A nanobody against a MAM domain-containing protein

The starting design is a nanobody that lies across a set of strands and their adjoining loops on a MAM domain-containing protein from Araneoidea, touching it with all three CDRs and part of the framework. Every structure and binding outcome here is a computational prediction, not an assay result.

Target sequence: MFNRPDSRALWKREYLSVGGRNGHAMVVRGNAANNHFARLQTPNLSTNDARMGCMRFQYFIDGRTPASLAIIKQGFVTEYIYTNAHKTMDHWETAEVNFKLLGDKAMFYFEADTKVQDYGDSMVAFADLTISTDSCENKHKYG

Starting nanobody: DVQLQASGGGSVQAGGSLRLSCVASQNILRFYMMGWYRQVPGSQRERVALIVNDDGAYAGSVEGRFTISRDNAKNSIYLQMNNLKPEDSAVYYCRARDFDEYWGQGTQVTVSS

Folding the sequences together gives this model.
């Protein structure tokens, strides 16, 4: 995964000890530069002719200013498959996202929309990402 | 081409209320997020409120006093501002996101003691 050139903030891999979890996560922190969003891109993933997929991850959203997490599937059309702006407070939340697959490849963006009036005041993080070619209801295929 | 038109600003005494409107030139269902920002001359724009999936999120300084809402039939979002304080005086801007970012023109809010 890599940050898009049009990102005004950056996703970084960090070790976090927050919300009852200890481990590495992808993190966007607000800064004094008033960065508006960060956009992290997957490589093109082969669908193997699957018609459904499942994305699972944990996420953490906190800070004095509002921030959002969005996931965008880029295939034949651009589709927002997940959006959230609610703070998780002192714990990580788990998301399971079903999406349709069209064609032989799929690409995803992870987008945090943050802006910091005061330095270092908002955080959006995700971790433990899995992407599979079956619905979330069949998660036994992936574990 | 997306156009956002903010309106509803004005002058009010402290403790008063105002309601801002932002009308989009296109169906707002295309946007995953819309929001309100404010700016005092010489300062950076401050994020005040966001709306995502009809759920509002707020800066701590306005929480409990301001409410963001959306009316899809009117292609509009609103900011209800109650119990206004002099520090709420600013130019207020609306913003919309799809894969791109769009800003409206500002509307002035002035709160006097």
């Amino acid at each position: 995964m890599f940050n898009r050139p049009d990102s005004r903030a950056l996703w970084k891999r960090e070790y976090l000890s927050v919300g009852g979890r200890n481990g590495h996560a992808m993190v966007v922190r607000g800064n004094a530069a008033n960065n508006h969003f960060a956009r992290l891109q997957t490589p093109n993933l082969s669908t193997n002719d699957a018609r459904m997929g499942c994305m699972r991850f944990q996420y953490f959203i906190d800070g004095r200013t509002p921030a959002s997490l969005a996931i965008i599937k880029q295939g034949f059309v651009t589709e927002y498959i997940y959006t959230n702006a609610h703070k998780t407070m002192d714990h990580w939340e788990t998301a399971e996202v079903n999406f349709k697959l069209l064609g032989d490849k799929a690409m995803f963006y992870f987008e945090a929309d943050t802006k910091v009036q005061d330095y270092g005041d908002s955080m959006v993080a995700f971790a433990d990402l899995t992407i599979s070619t079956d619905s979330c209801e069949n998660k036994h295929k992936y574990g | 081409d997306v156009q956002l038109q903010a309106s509803g600003g004005g002058s009010v005494q402290a403790g008063g209320s105002l309601r801002l409107s932002c009308v989009a030139s296109q169906n707002i269902l295309r946007f995953y997020m819309m929001g309100w920002y404010r700016q005092v001359p010489g300062s950076q724009r401050e994020r005040v409120a966001l709306i995502v999936n009809d759920d509002g999120a707020y800066a701590g300084s306005v929480e409990g006093r301001f409410t963001i809402s959306r009316d899809n039939a009117k292609n509009s979002i609103y900011l209800q501002m109650n119990n206004l304080k002099p520090e709420d005086s600013a130019v207020y801007y609306c913003r919309a996101r799809d894969f791109d970012e769009y800003w409206g023109q500002g509307t002035q809010v002035t709160v006097s003691s």

Numbering is sequential along each chain and follows no antibody scheme. The binder's Arg47, Arg95 and Arg97 form salt bridges with target Asp113, and Arg97 also reaches target Glu111. Nearby, binder Tyr32 rests against target Tyr80, and binder Phe99 against target Arg39, Ile72 and Tyr109. CDR2 covers target Pro66 and the stretch from Thr83 to His86. Each design below mutates the current lead, meaning the best nanobody so far.

The first design puts tyrosine in place of Asn53, in CDR2, and predicted affinity falls far below that of the start. The asparagine hydrogen-bonds to target Thr83, including its backbone, whereas the mutant cannot be placed reliably on the target. A large ring may not fit where the small amide does, though that is only an inference.

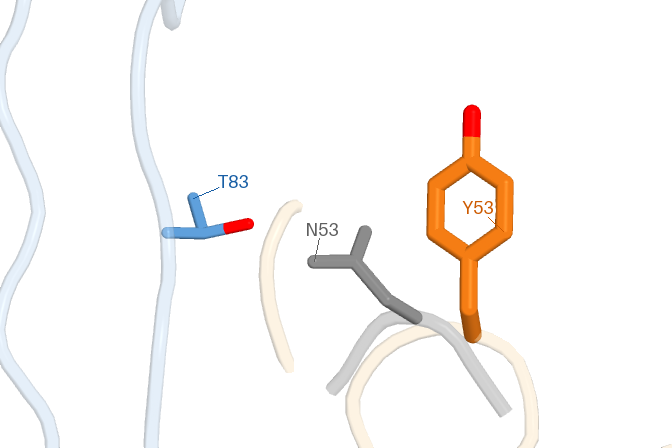
Tyrosine (orange) in place of Asn53 (gray) beside target Thr83 (blue), with the variant laid onto the earlier design's pose. These views use one predicted model apiece and draw its polar contacts as dashes; a bond that most other predictions lack is treated as absent in the text.

When leucine is introduced in place of Tyr32, in CDR1, the modelled complex is much weaker. Tyrosine lies against target Ala70, Tyr80 and Thr83 and hydrogen-bonds to Glu111; with leucine, no convincing binding mode emerges. Leucine has neither a flat ring nor a polar group, so hydrophobic character alone seems insufficient here.

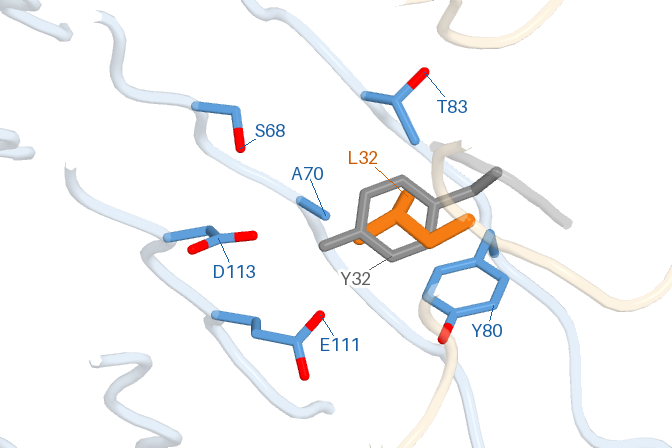
Leucine in place of Tyr32, among target residues including Ala70, Tyr80, Thr83 and Glu111.

The design with asparagine in place of Leu50, in CDR2, is expected to bind far more weakly. Leucine covers target Pro66 and Ala67, and the mutant's position on the target is uncertain. An amide is probably a poor partner for this nonpolar patch, since it would shed water with little in return.

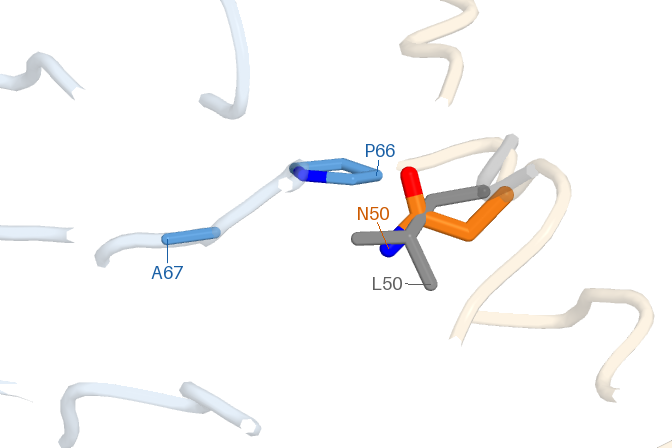
Asparagine in place of Leu50, overlaid on the earlier pose beside target Pro66 and Ala67.

With histidine in place of Tyr32, predicted affinity improves over the start. The smaller ring stays against target Tyr80 and hydrogen-bonds to Thr83, giving up Ala70 and Glu111. Elsewhere, binder Arg97 gains a hydrogen bond to target Tyr80, and binder Ala57 and Phe99 meet target Ala85 and Thr78, respectively. Binder Val52 leaves Ala85 and Asn53 stops bonding to Thr83, so those contacts appear dispensable. Histidine plausibly suits the site as a compact ring that can still hydrogen-bond. This design becomes the current lead.

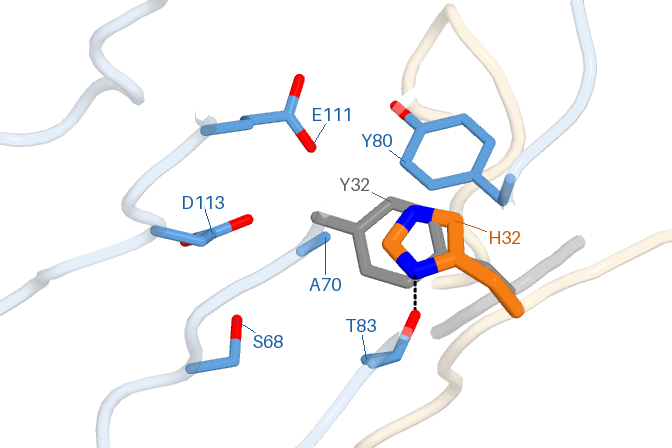
Histidine in place of Tyr32, with target Ala70, Tyr80, Thr83 and Glu111 among the residues shown.

When valine goes in place of Tyr58, in CDR2, the computed complex is weaker than the current lead's. Either side chain only grazes target Pro66, so the local contacts explain little. The surroundings shift: among other changes, the hydrogen bond to target Thr83 passes from binder His32 to Asn53, and binder Ala57 moves from target Ala85 to Pro66. The effect may be indirect, through the way CDR2 sits.

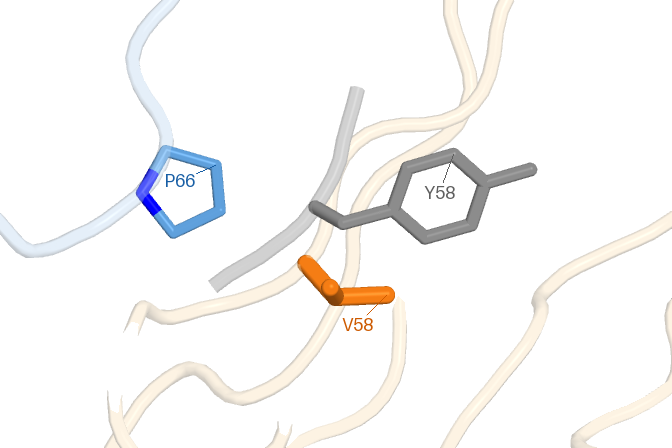
Valine in place of Tyr58, near target Pro66.

All told, a design combining tyrosine in place of Ala57 with valine in place of Tyr58 is predicted to bind more strongly. Where alanine reaches only target Ala85, Tyr57 spreads over Pro66, Ala85 and His86 and hydrogen-bonds to His86. Val58 merely brushes target Arg64 and Pro66. Because the valine alone is unfavorable, the gain most likely comes from Tyr57 filling the space between target loops, although that tyrosine is not tried by itself. Both mutations join His32 in the current lead.

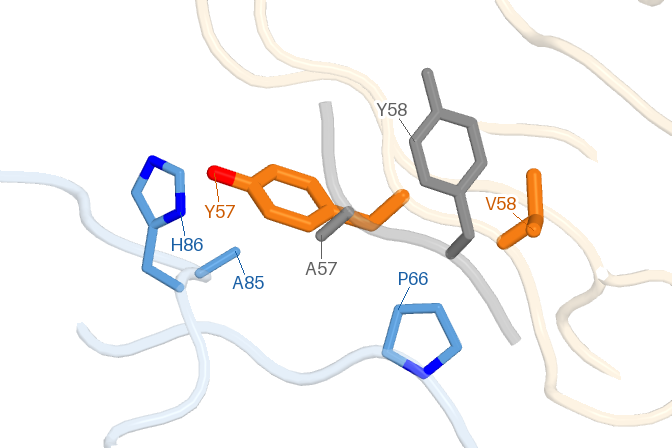
Tyrosine in place of Ala57 and valine in place of Tyr58, with target Pro66, Ala85 and His86.

Leucine in place of Arg97, in CDR3, leaves predicted affinity greatly diminished. Leucine keeps the contact with target Phe37 but loses the salt bridges to Glu111 and Asp113 and the hydrogen bond to Tyr80. Binder His32 also switches its hydrogen bond from target Thr83 to Glu111. Removing a positive charge near target Arg39 should ease some repulsion, but pairing with the acidic residues apparently matters much more.

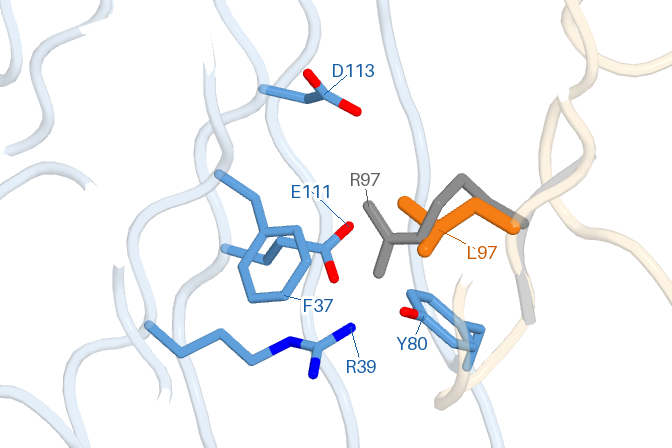
Leucine in place of Arg97, with target Phe37, Arg39, Tyr80, Glu111 and Asp113.

When phenylalanine in place of Met33 and alanine in place of Tyr57 are introduced together, the modelled complex is far weaker. In the current lead, Met33 of CDR1 lies against target Asp113, and Tyr57 spans target Pro66, Ala85 and His86. The double mutant has no dependable docked arrangement. A rigid ring might crowd Asp113, and alanine cannot match tyrosine's reach, but the two effects cannot be separated.

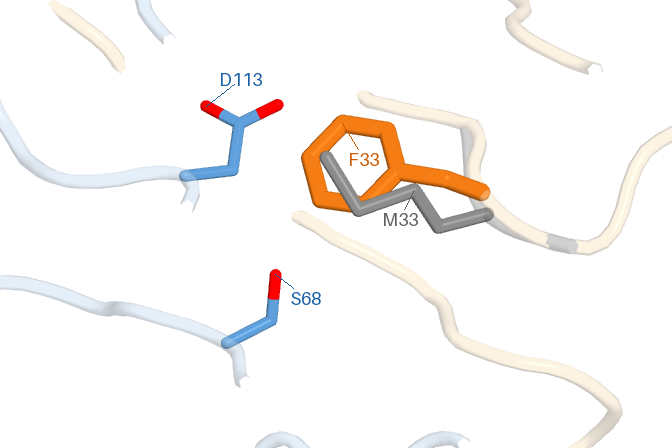
Phenylalanine in place of Met33, beside target Ser68 and Asp113.

The design with alanine in place of Leu50 is expected to bind much more weakly. Leucine's contact with target Pro66 disappears, and alanine finds no lasting substitute. Binder Met33 and Arg47 also stop packing against target Asp113, and Arg47 loses its hydrogen bond to that residue's backbone. Together with the asparagine result, this suggests that position 50 needs nonpolar bulk, perhaps to keep its neighbors seated too.

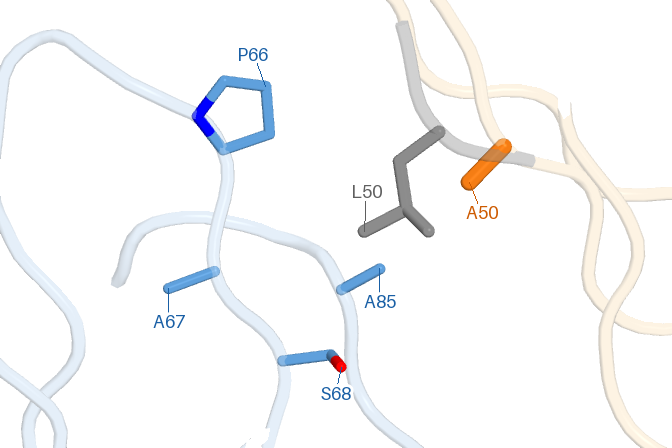
Alanine in place of Leu50, with target Pro66, Ala67, Ser68 and Ala85.

With threonine in place of Asp55, in CDR2, predicted affinity is about the same as the current lead's. Aspartate only skims target His86, and threonine makes no consistent contact, as befits a position on the rim. Binder Tyr57 loses its hydrogen bond to His86 at little apparent cost, hinting that its packing matters more. The current lead keeps Asp55.

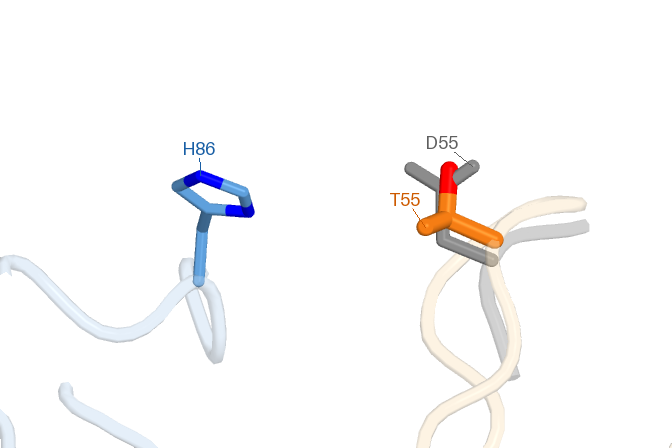
Threonine in place of Asp55, near target His86.

When proline is introduced in place of Arg97, the computed complex is much weaker. No trustworthy placement is found for the mutant. Proline cannot reproduce arginine's salt bridges to target Glu111 and Asp113 or its hydrogen bond to Tyr80, and its constrained backbone may also distort CDR3.

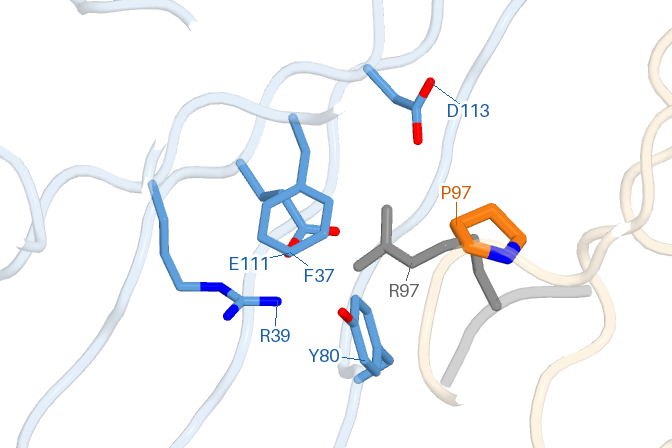
Proline in place of Arg97, overlaid on the earlier pose with target Phe37, Arg39, Tyr80, Glu111 and Asp113.

The design carrying aspartate in place of Glu101, in CDR3, is predicted to bind far more weakly. Glutamate hydrogen-bonds to target His36, while aspartate loses that bond and makes only glancing contact with Asn35 and Phe37. The charge is unchanged, so the likely problem is reach: the side chain is one methylene shorter.

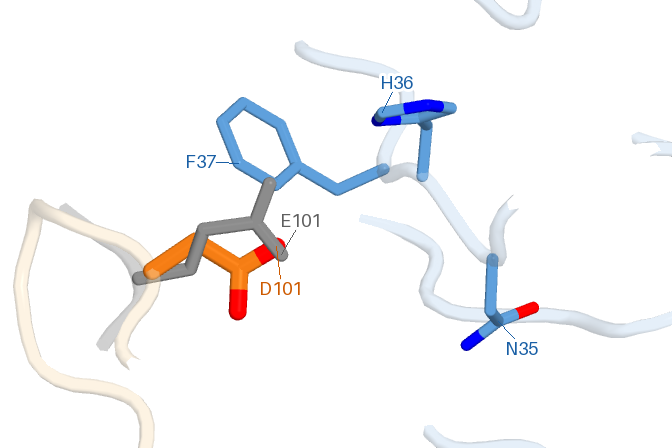
Aspartate in place of Glu101, beside target Asn35, His36 and Phe37.

Glutamine in place of Arg97 lowers predicted affinity relative to the current lead. It hydrogen-bonds to target Tyr80 and Glu111, but the salt bridges and the contact with Phe37 are gone. Target Lys115 now pairs with binder Glu101 while pressing against the like-charged binder Arg95, and binder Tyr57 loses its bond to target His86. The drop is milder than with leucine or proline, suggesting that neutral hydrogen bonds replace part of what arginine supplies.

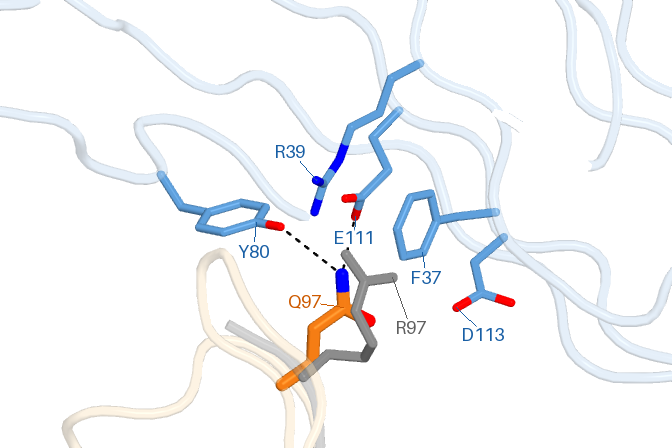
Glutamine in place of Arg97, with target Phe37, Arg39, Tyr80, Glu111 and Asp113.

When glutamate goes in place of Asp98, in CDR3, the modelled complex is far weaker. Both residues hydrogen-bond to target Tyr80 through their own backbone, so the contacts do not explain the result. The shorter aspartate might help shape the loop, but that is conjecture.

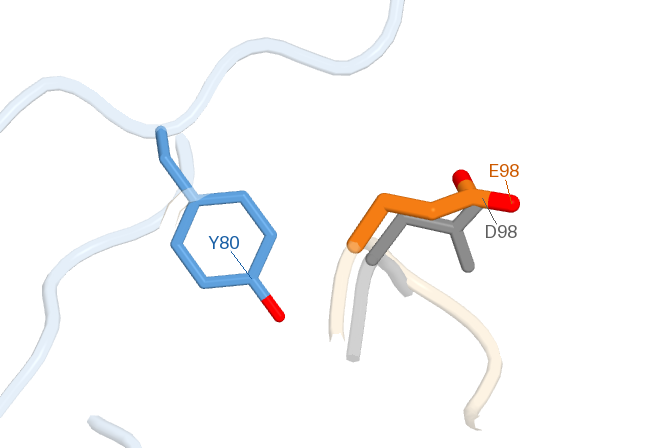
Glutamate in place of Asp98, next to target Tyr80.

All told, the design with isoleucine in place of His32 is expected to bind much more weakly. Isoleucine still lies against target Tyr80 but cannot make the hydrogen bonds that histidine forms with Tyr80 and Thr83 in the current lead. A new contact between binder Ala59 and target Thr65 does not make up the difference. As with leucine, a purely aliphatic side chain seems ill suited to this partly polar site.

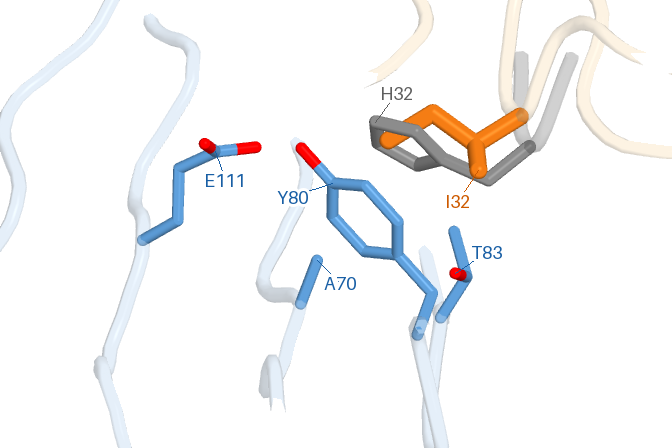
Isoleucine in place of His32, with target Ala70, Tyr80, Thr83 and Glu111.

With tyrosine in place of Arg97 and tyrosine in place of Phe99, predicted affinity drops steeply. In the current lead, Arg97 pairs with target Glu111 and Asp113, while Phe99 nestles among target Arg39, Ile72, Thr78 and Tyr109. How the double mutant would sit is unresolved. Losing arginine could be enough, given the other mutations at 97, so the effect of a hydroxyl at 99 remains unknown.

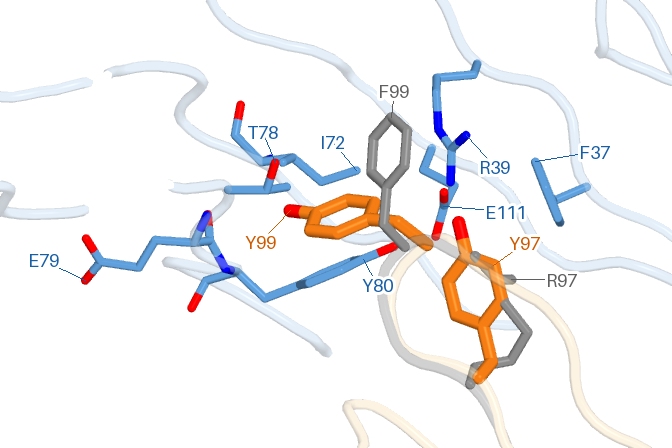
Tyrosines in place of Arg97 and Phe99, overlaid on the earlier pose with target residues including Phe37, Arg39, Ile72, Tyr80 and Glu111.

When arginine is introduced in place of His32, the computed complex is much weaker. Arginine stays against target Tyr80 without hydrogen-bonding to it or to Thr83, and binder Tyr57 loses its bond to target His86. Polarity alone appears insufficient at 32, where a long, flexible chain probably cannot position its polar groups as a ring does.

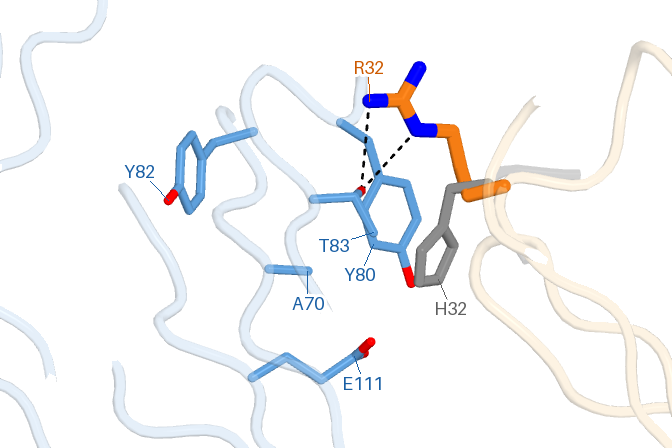
Arginine in place of His32, with target Ala70, Tyr80, Tyr82, Thr83 and Glu111.

The best design overall carries histidine in place of Tyr32, tyrosine in place of Ala57 and valine in place of Tyr58. It is predicted to bind far better than the start, with moderate confidence in the modelled interface.

Final nanobody: DVQLQASGGGSVQAGGSLRLSCVASQNILRFHMMGWYRQVPGSQRERVALIVNDDGYVAGSVEGRFTISRDNAKNSIYLQMNNLKPEDSAVYYCRARDFDEYWGQGTQVTVSS

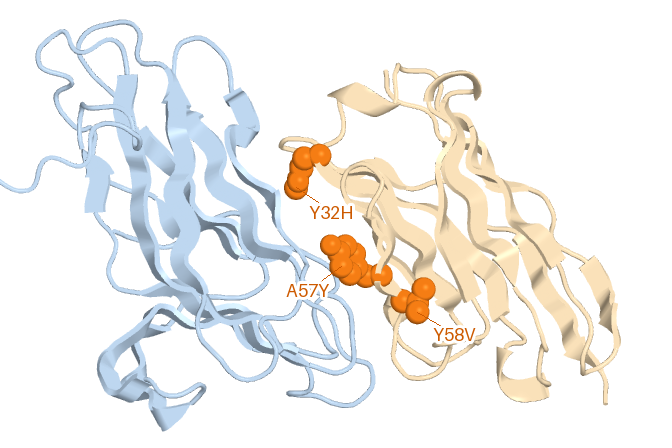
The whole final complex, with the target pale blue, the binder pale orange and the side chains that differ from the start as orange spheres.

The predictions favor a binder that meets target Glu111 and Asp113 with positive charge. Arginine is preferred at binder position 97 over everything tried, and Arg47 and Arg95 also pair with Asp113, though neither is tested. Beside target Tyr80 and Thr83, binder position 32 does best with a ring that can hydrogen-bond, histidine ahead of tyrosine. Around target Pro66, the predictions favor leucine's nonpolar bulk at binder position 50 and a tyrosine at 57 that extends to target Ala85 and His86. Val58 accompanies that tyrosine with no demonstrated benefit of its own.

They also favor keeping the binder's Glu101 for its reach to target His36, along with Asp98 and Asn53, for less clear reasons. Binder Met33 and Phe99 supply packing but are never mutated alone, while position 55 tolerates threonine. The changes to avoid are aliphatic residues or arginine at 32, a small or polar residue at 50, a bulky ring at 53 and loss of the charge at 97. Even exchanging aspartate and glutamate at 98 or 101 carries a large predicted cost.